# A Helical Minibinder Against a Clostridium Spore Coat Protein

The target is a spore coat protein from Clostridium, or possibly one domain of it. Its binding site is a largely helical surface with a short loop, offering aromatic, aliphatic and charged side chains to a 69-residue, two-helix minibinder.

Target sequence: MPRTEVQQFDDREMATAYLLTLKRAGREYAWSAMEVSNPELREFLKDVFTMSCNHAYEVWQWMVKKGFYSLSPAKPE

Starting binder: MIRDEEEQELLEIMRENLEIYRQLIKYYRDILDDDDDDDDKDKELIKPLLRNAKQVDRIIRMLIRALDD

All structures, gains and losses described here are computational estimates, not measurements. Each variant makes swaps in the best binder so far, the working design, and is compared with it.

## The target's loop and helical face

The first variant is p.Tyr28Leu + p.Asp42Ser. Binder Tyr28 rests on target Leu45, while Asp42 lies against target Val36 and Ser37 and hydrogen-bonds to the backbone of Ser37 and Asn38. The variant is predicted to bind less readily. No reliable complex emerges, though losing either the ring or the loop-binding carboxylate could be responsible.

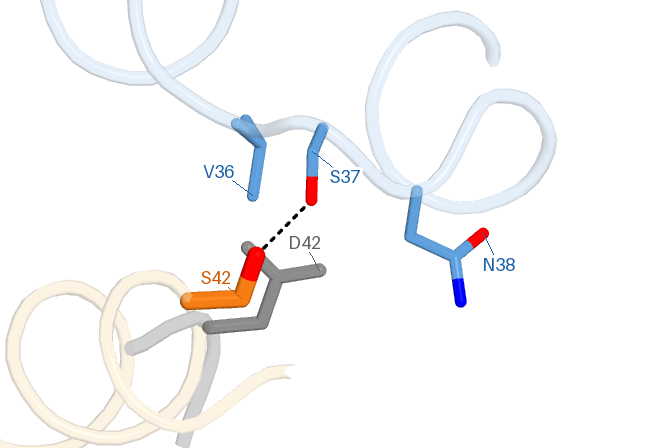
The p.Asp42Ser swap, with the old side chain gray, the new one orange, and target Val36, Ser37 and Asn38 blue. Throughout, dashed lines are the polar contacts of just the one model drawn; the text goes by what most predictions agree on, which may be fewer bonds.

In p.Ile13Phe + p.Met14Leu, the original residues touch target Glu58 and Tyr18, respectively. The computed result is a loss in affinity. The binder's placement is too uncertain to show why.

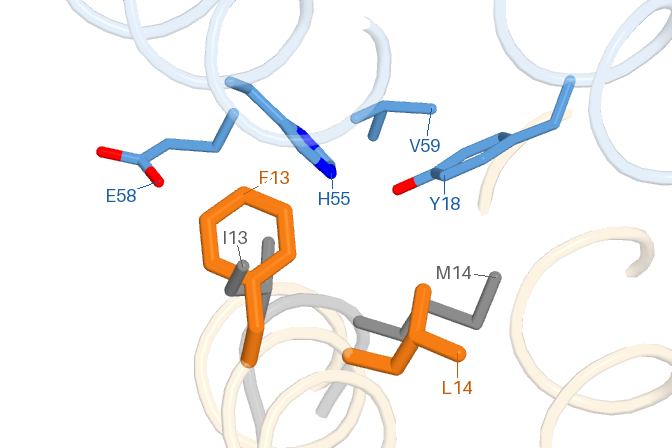
The p.Ile13Phe + p.Met14Leu swaps beside target Tyr18, His55, Glu58 and Val59.

Next, p.Ile31Tyr + p.Ala53Thr replaces an isoleucine touching target Leu41 and an alanine with no steady partner. Predicted affinity rises sharply, and both swaps enter the working design. Tyr31 keeps the Leu41 contact, and Thr53 hydrogen-bonds to target Tyr29. Binder Tyr21 leaves Tyr29 for target Met51 and His55, replacing binder Asn17 as the histidine's hydrogen-bond partner. This reorganization may explain the gain, but neither swap can be credited alone.

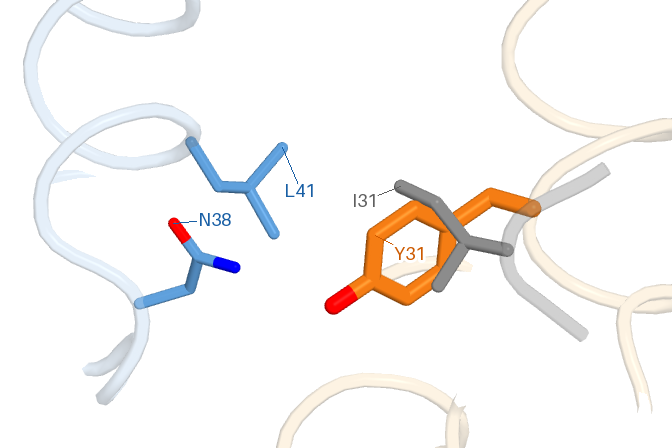
The p.Ile31Tyr swap beside target Asn38 and Leu41.

Variant p.Leu10Val + p.Ile13Phe + p.Met14Gln + p.Asn52Gln alters residues touching target Trp62, Glu58, Tyr18 and Ala25, respectively. Binding is expected to weaken. Val10 loses steady contact with Trp62, while the others keep their partners and Gln14 adds a hydrogen bond to Tyr18. The new polar contact may not repay the lost packing.

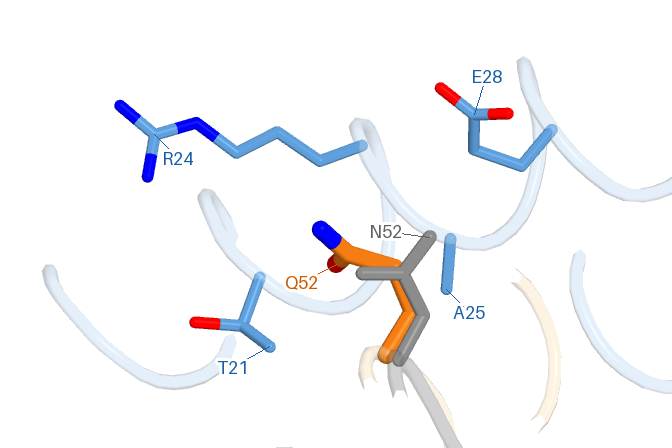
The p.Asn52Gln swap beside target Thr21, Arg24, Ala25 and Glu28.

Before p.Tyr31Phe + p.Val56Ile, the tyrosine meets target Leu41 and the valine grazes target Thr21, Leu22 and Ala25. The modelled variant binds far less readily. Phe31 retains Leu41, and Ile56 settles against Thr21 and Ala25, so the contacts do not explain the loss.

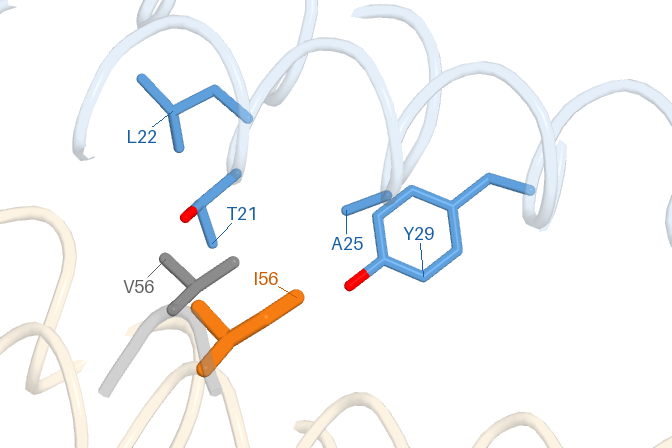
The p.Val56Ile swap beside target Thr21, Leu22, Ala25 and Tyr29.

## Around target His55, Trp62 and Tyr29

In p.Asn17Lys + p.Tyr21Glu + p.Tyr28Phe + p.Thr53Ser, the original Asn17 touches target His55, and Tyr21 engages target Met51 and His55. Tyr28 skims target Tyr29, Phe44, Leu45 and Val48, while Thr53 hydrogen-bonds to Tyr29. Computed affinity suffers a large loss. No dependable arrangement is found; disturbing the hydrogen-bonding residues at binder positions 21 and 53 together is one possible cause.

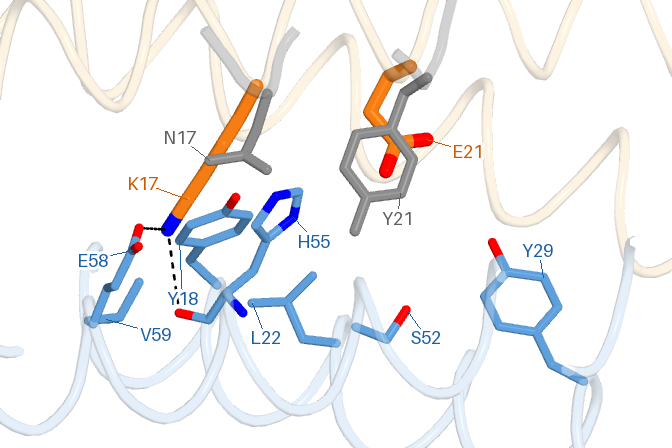
The p.Asn17Lys + p.Tyr21Glu swaps near target Tyr29, Ser52, His55 and Glu58.

The single swap p.Leu10Gln replaces a leucine lying against target Trp62. Predicted affinity goes down. Gln10 still reaches the ring, but binder Glu6 loses its backbone hydrogen bond to Trp62 and its packing against target Lys66. A polar amide probably suits the indole surface less well than leucine does.

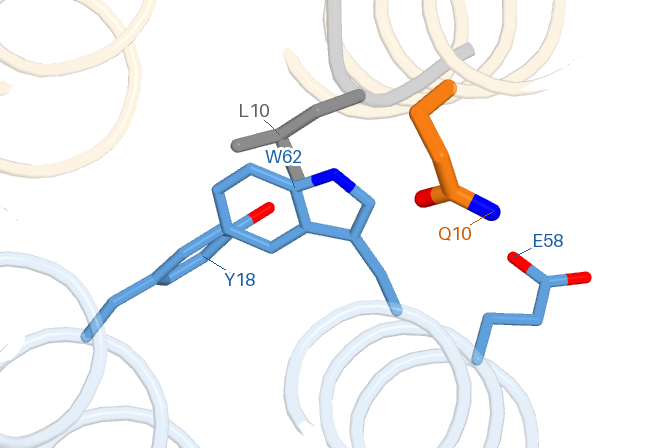
The p.Leu10Gln swap beside target Tyr18, Glu58 and Trp62.

Variant p.Asn52His + p.Gln55Ser changes an asparagine touching target Ala25 and a glutamine brushing target Thr21. Binding is expected to weaken greatly. These modest contacts do not explain so large an effect, and the new complex cannot be modelled reliably.

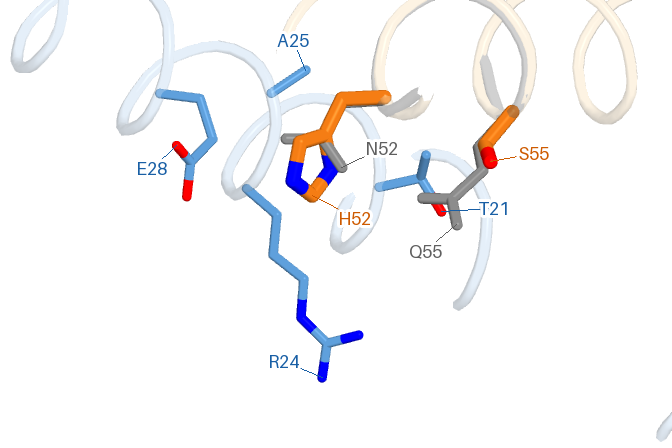
The p.Asn52His + p.Gln55Ser swaps beside target Thr21, Arg24, Ala25 and Glu28.

Taken alone, p.Tyr28Phe removes the hydroxyl from the ring that skims target Tyr29, Phe44, Leu45 and Val48. The variant is predicted to bind more readily and becomes the working design. Phe28 now sits against Tyr29 and Leu45, suggesting that a fully nonpolar ring fits this hydrophobic patch better. The same swap appeared earlier in a losing combination, which shows how neighbors can mask a useful change.

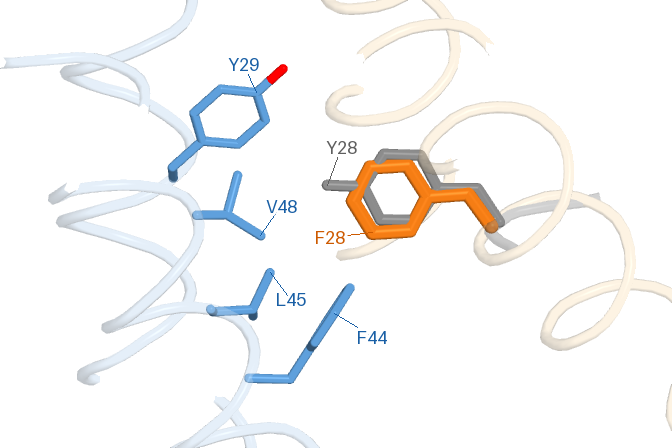
The p.Tyr28Phe swap among target Tyr29, Phe44, Leu45 and Val48.

## Target Phe44 and the edges of the site

In p.Leu24Val + p.Ile60Leu, the original leucine contacts target Phe44 and Val48, and the isoleucine meets target Tyr18. The calculation gives a loss in affinity. Both replacements keep those partners. Elsewhere, binder Asn17 switches its hydrogen bond from target Glu58 to His55, and binder Tyr27 leaves target Leu41, so the cost may be indirect.

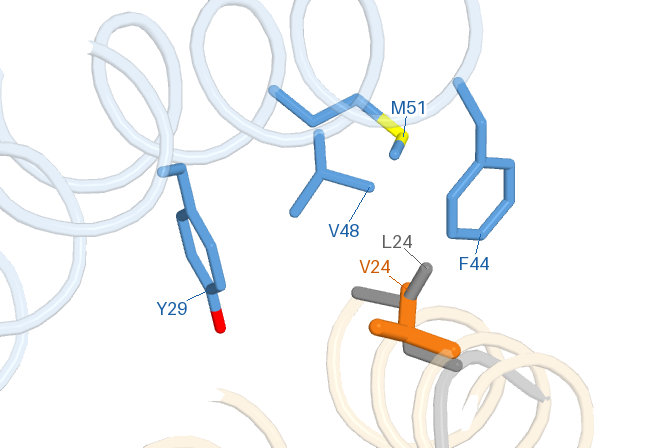
The p.Leu24Val swap beside target Tyr29, Phe44, Val48 and Met51.

Variant p.Tyr27Arg + p.Asp39Arg replaces a tyrosine spanning target Leu41 and Phe44, and a loop aspartate just reaching target Asn38. Predicted affinity falls. Arg27 keeps only Phe44, Arg39 remains marginal, and binder Tyr21 loses target Met51. Reduced hydrophobic coverage is a plausible reason.

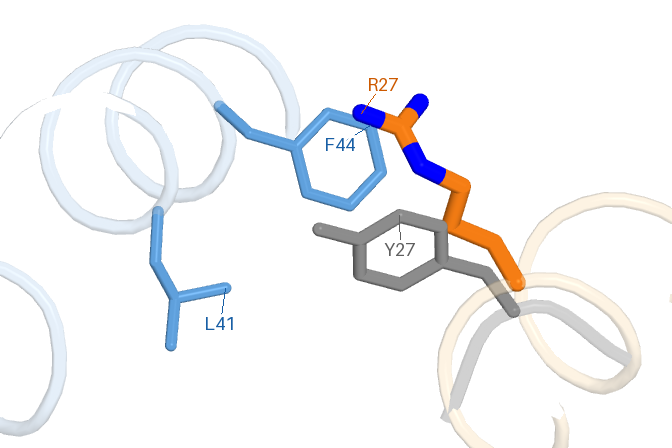
The p.Tyr27Arg swap beside target Leu41 and Phe44.

The pair p.Glu7Val + p.Glu16Asp changes glutamates lying near like charges, target Asp11 and Glu58, respectively. Binding is expected to weaken. Val7 only grazes target Asp11 and Trp62, and Asp16 has no steady partner. Both apparent repulsions disappear, so the contacts leave this loss unexplained.

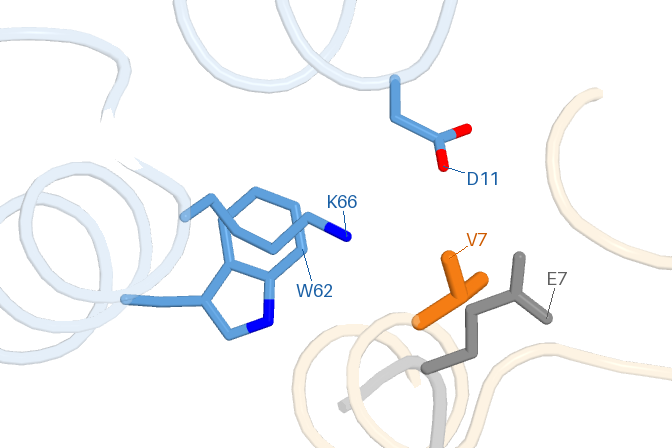
The p.Glu7Val swap beside target Asp11, Trp62 and Lys66.

In p.Met14Phe + p.Leu45Tyr + p.Val56Ser + p.Ile60Met, binder Met14 and Ile60 initially touch target Tyr18. Binder Leu45 meets target Glu35 and Val36, and Val56 meets target Thr21 and Leu22. The variant is predicted to bind far less readily. Without a trustworthy structure, crowding by the new rings and loss of the valine's packing remain conjectures.

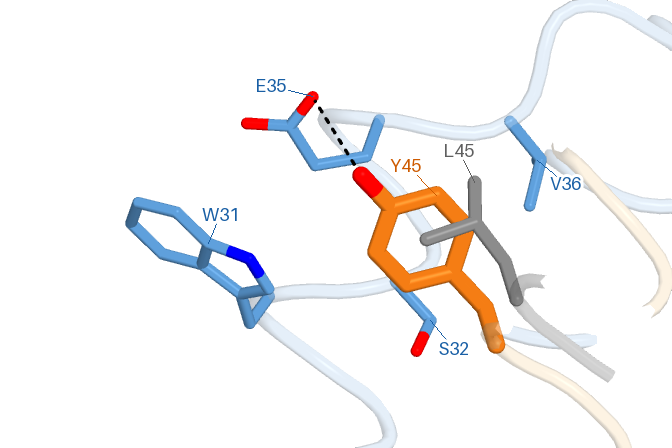
The p.Leu45Tyr swap beside target Trp31, Ser32, Glu35 and Val36.

The charge reversal p.Glu6Arg replaces a glutamate that makes a salt bridge with target Lys66 and a backbone hydrogen bond to target Trp62. The computed loss in affinity is large. No bound position is well defined, but an arginine would probably be repelled by target Lys65 and Lys66.

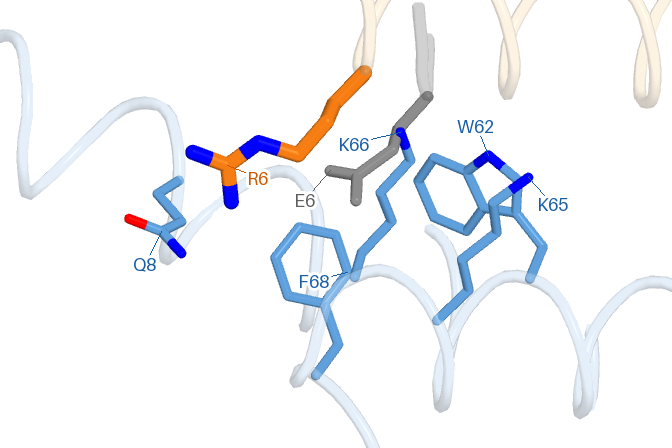
The p.Glu6Arg swap near target Trp62, Lys65 and Lys66.

## Along the target helix from Phe44 to Lys66

Variant p.Tyr21Arg + p.Leu24Val + p.Phe28Leu + p.Ile60Val alters the core of the interface. On the target, Met51 and His55 meet the tyrosine, Phe44 and Val48 the leucine, Tyr29 and Leu45 the phenylalanine, and Tyr18 the isoleucine. Predicted affinity drops steeply. Both valines keep their predecessors' partners, but Arg21 instead hydrogen-bonds to target Tyr29 and Ser52, and Leu28 only brushes target Leu41 and Phe44. Lost aromatic packing probably contributes.

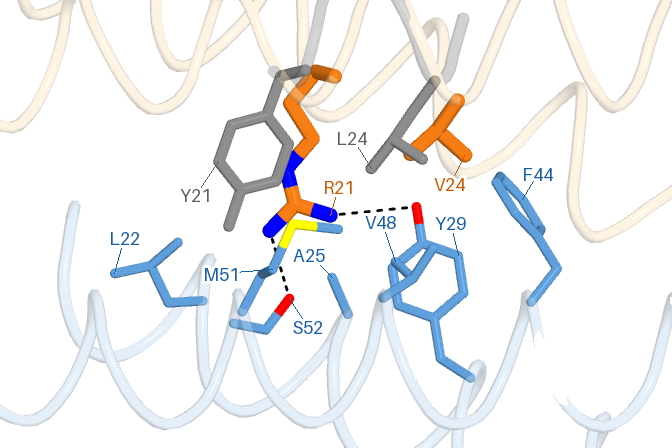
The p.Tyr21Arg + p.Leu24Val swaps near target Tyr29, Phe44, Val48, Met51 and Ser52.

In p.Glu7Asp + p.Asn17Lys + p.Leu24Val + p.Leu63Met, the original Glu7 sits near target Asp11, and Asn17 touches target His55 and hydrogen-bonds to Glu58. Leu24 meets target Phe44 and Val48, and Leu63 meets target Met14 and Tyr18. Binding is expected to strengthen, and all four swaps are kept.

Asp7 hydrogen-bonds to target Trp62 and takes over the salt bridge to target Lys66 from binder Glu6. Lys17 lies along target Met51 and His55 and pairs with Glu58. Val24 and Met63 preserve the earlier contacts, with Met63 also reaching Trp62. Better charge pairing and wider packing may explain the gain, though no swap is isolated.

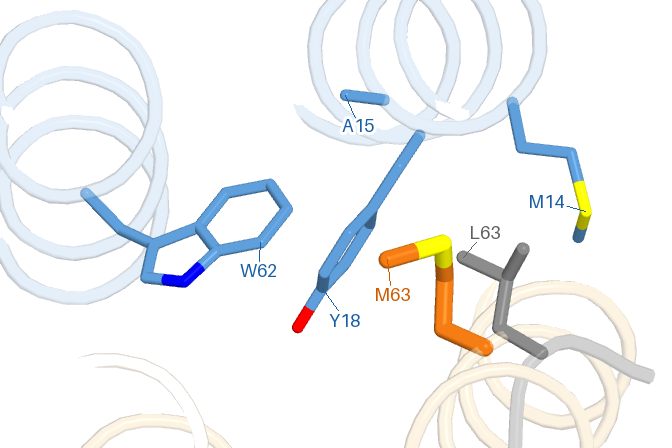
The p.Leu63Met swap beside target Met14, Ala15, Tyr18 and Trp62.

## The whole interface

The best design carries p.Glu7Asp + p.Asn17Lys + p.Leu24Val + p.Tyr28Phe + p.Ile31Tyr + p.Ala53Thr + p.Leu63Met. Its interface is modelled with confidence, and it is predicted to bind far better than the starting binder.

Final sequence: MIRDEEDQELLEIMREKLEIYRQVIKYFRDYLDDDDDDDDKDKELIKPLLRNTKQVDRIIRMMIRALDD

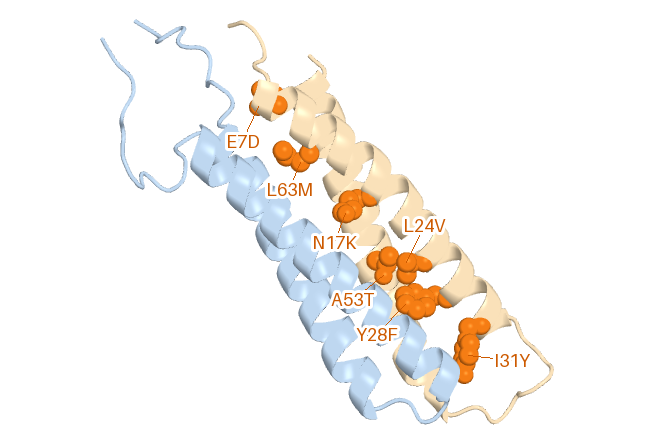
The final complex, with the target pale blue, the binder pale orange, and side chains that differ from the start as orange spheres.

The predictions favor a hydrophobic core with well-placed polar groups. The clearest preferences, from single swaps, are phenylalanine over tyrosine at binder position 28, leucine over glutamine at 10, and glutamate over arginine at 6.

Combined swaps and modelled contacts suggest the rest. Binder Tyr21 and Thr53 supply hydrogen bonds to target His55 and Tyr29, while binder Tyr31 and Asp42 hold the target's loop. Nonpolar side chains at binder positions 14, 60 and 63 cover target Tyr18, and those at 24 and 56 meet target Phe44 and Leu22. An acid at binder position 7 and a base at 17 complement target Lys66 and Glu58.

The predictions argue against positive charge at binder position 6 and a polar replacement for Leu10. More tentatively, they disfavor exchanging the binder's rings at 21 and 27 for charged side chains, or its ring at 28 for leucine.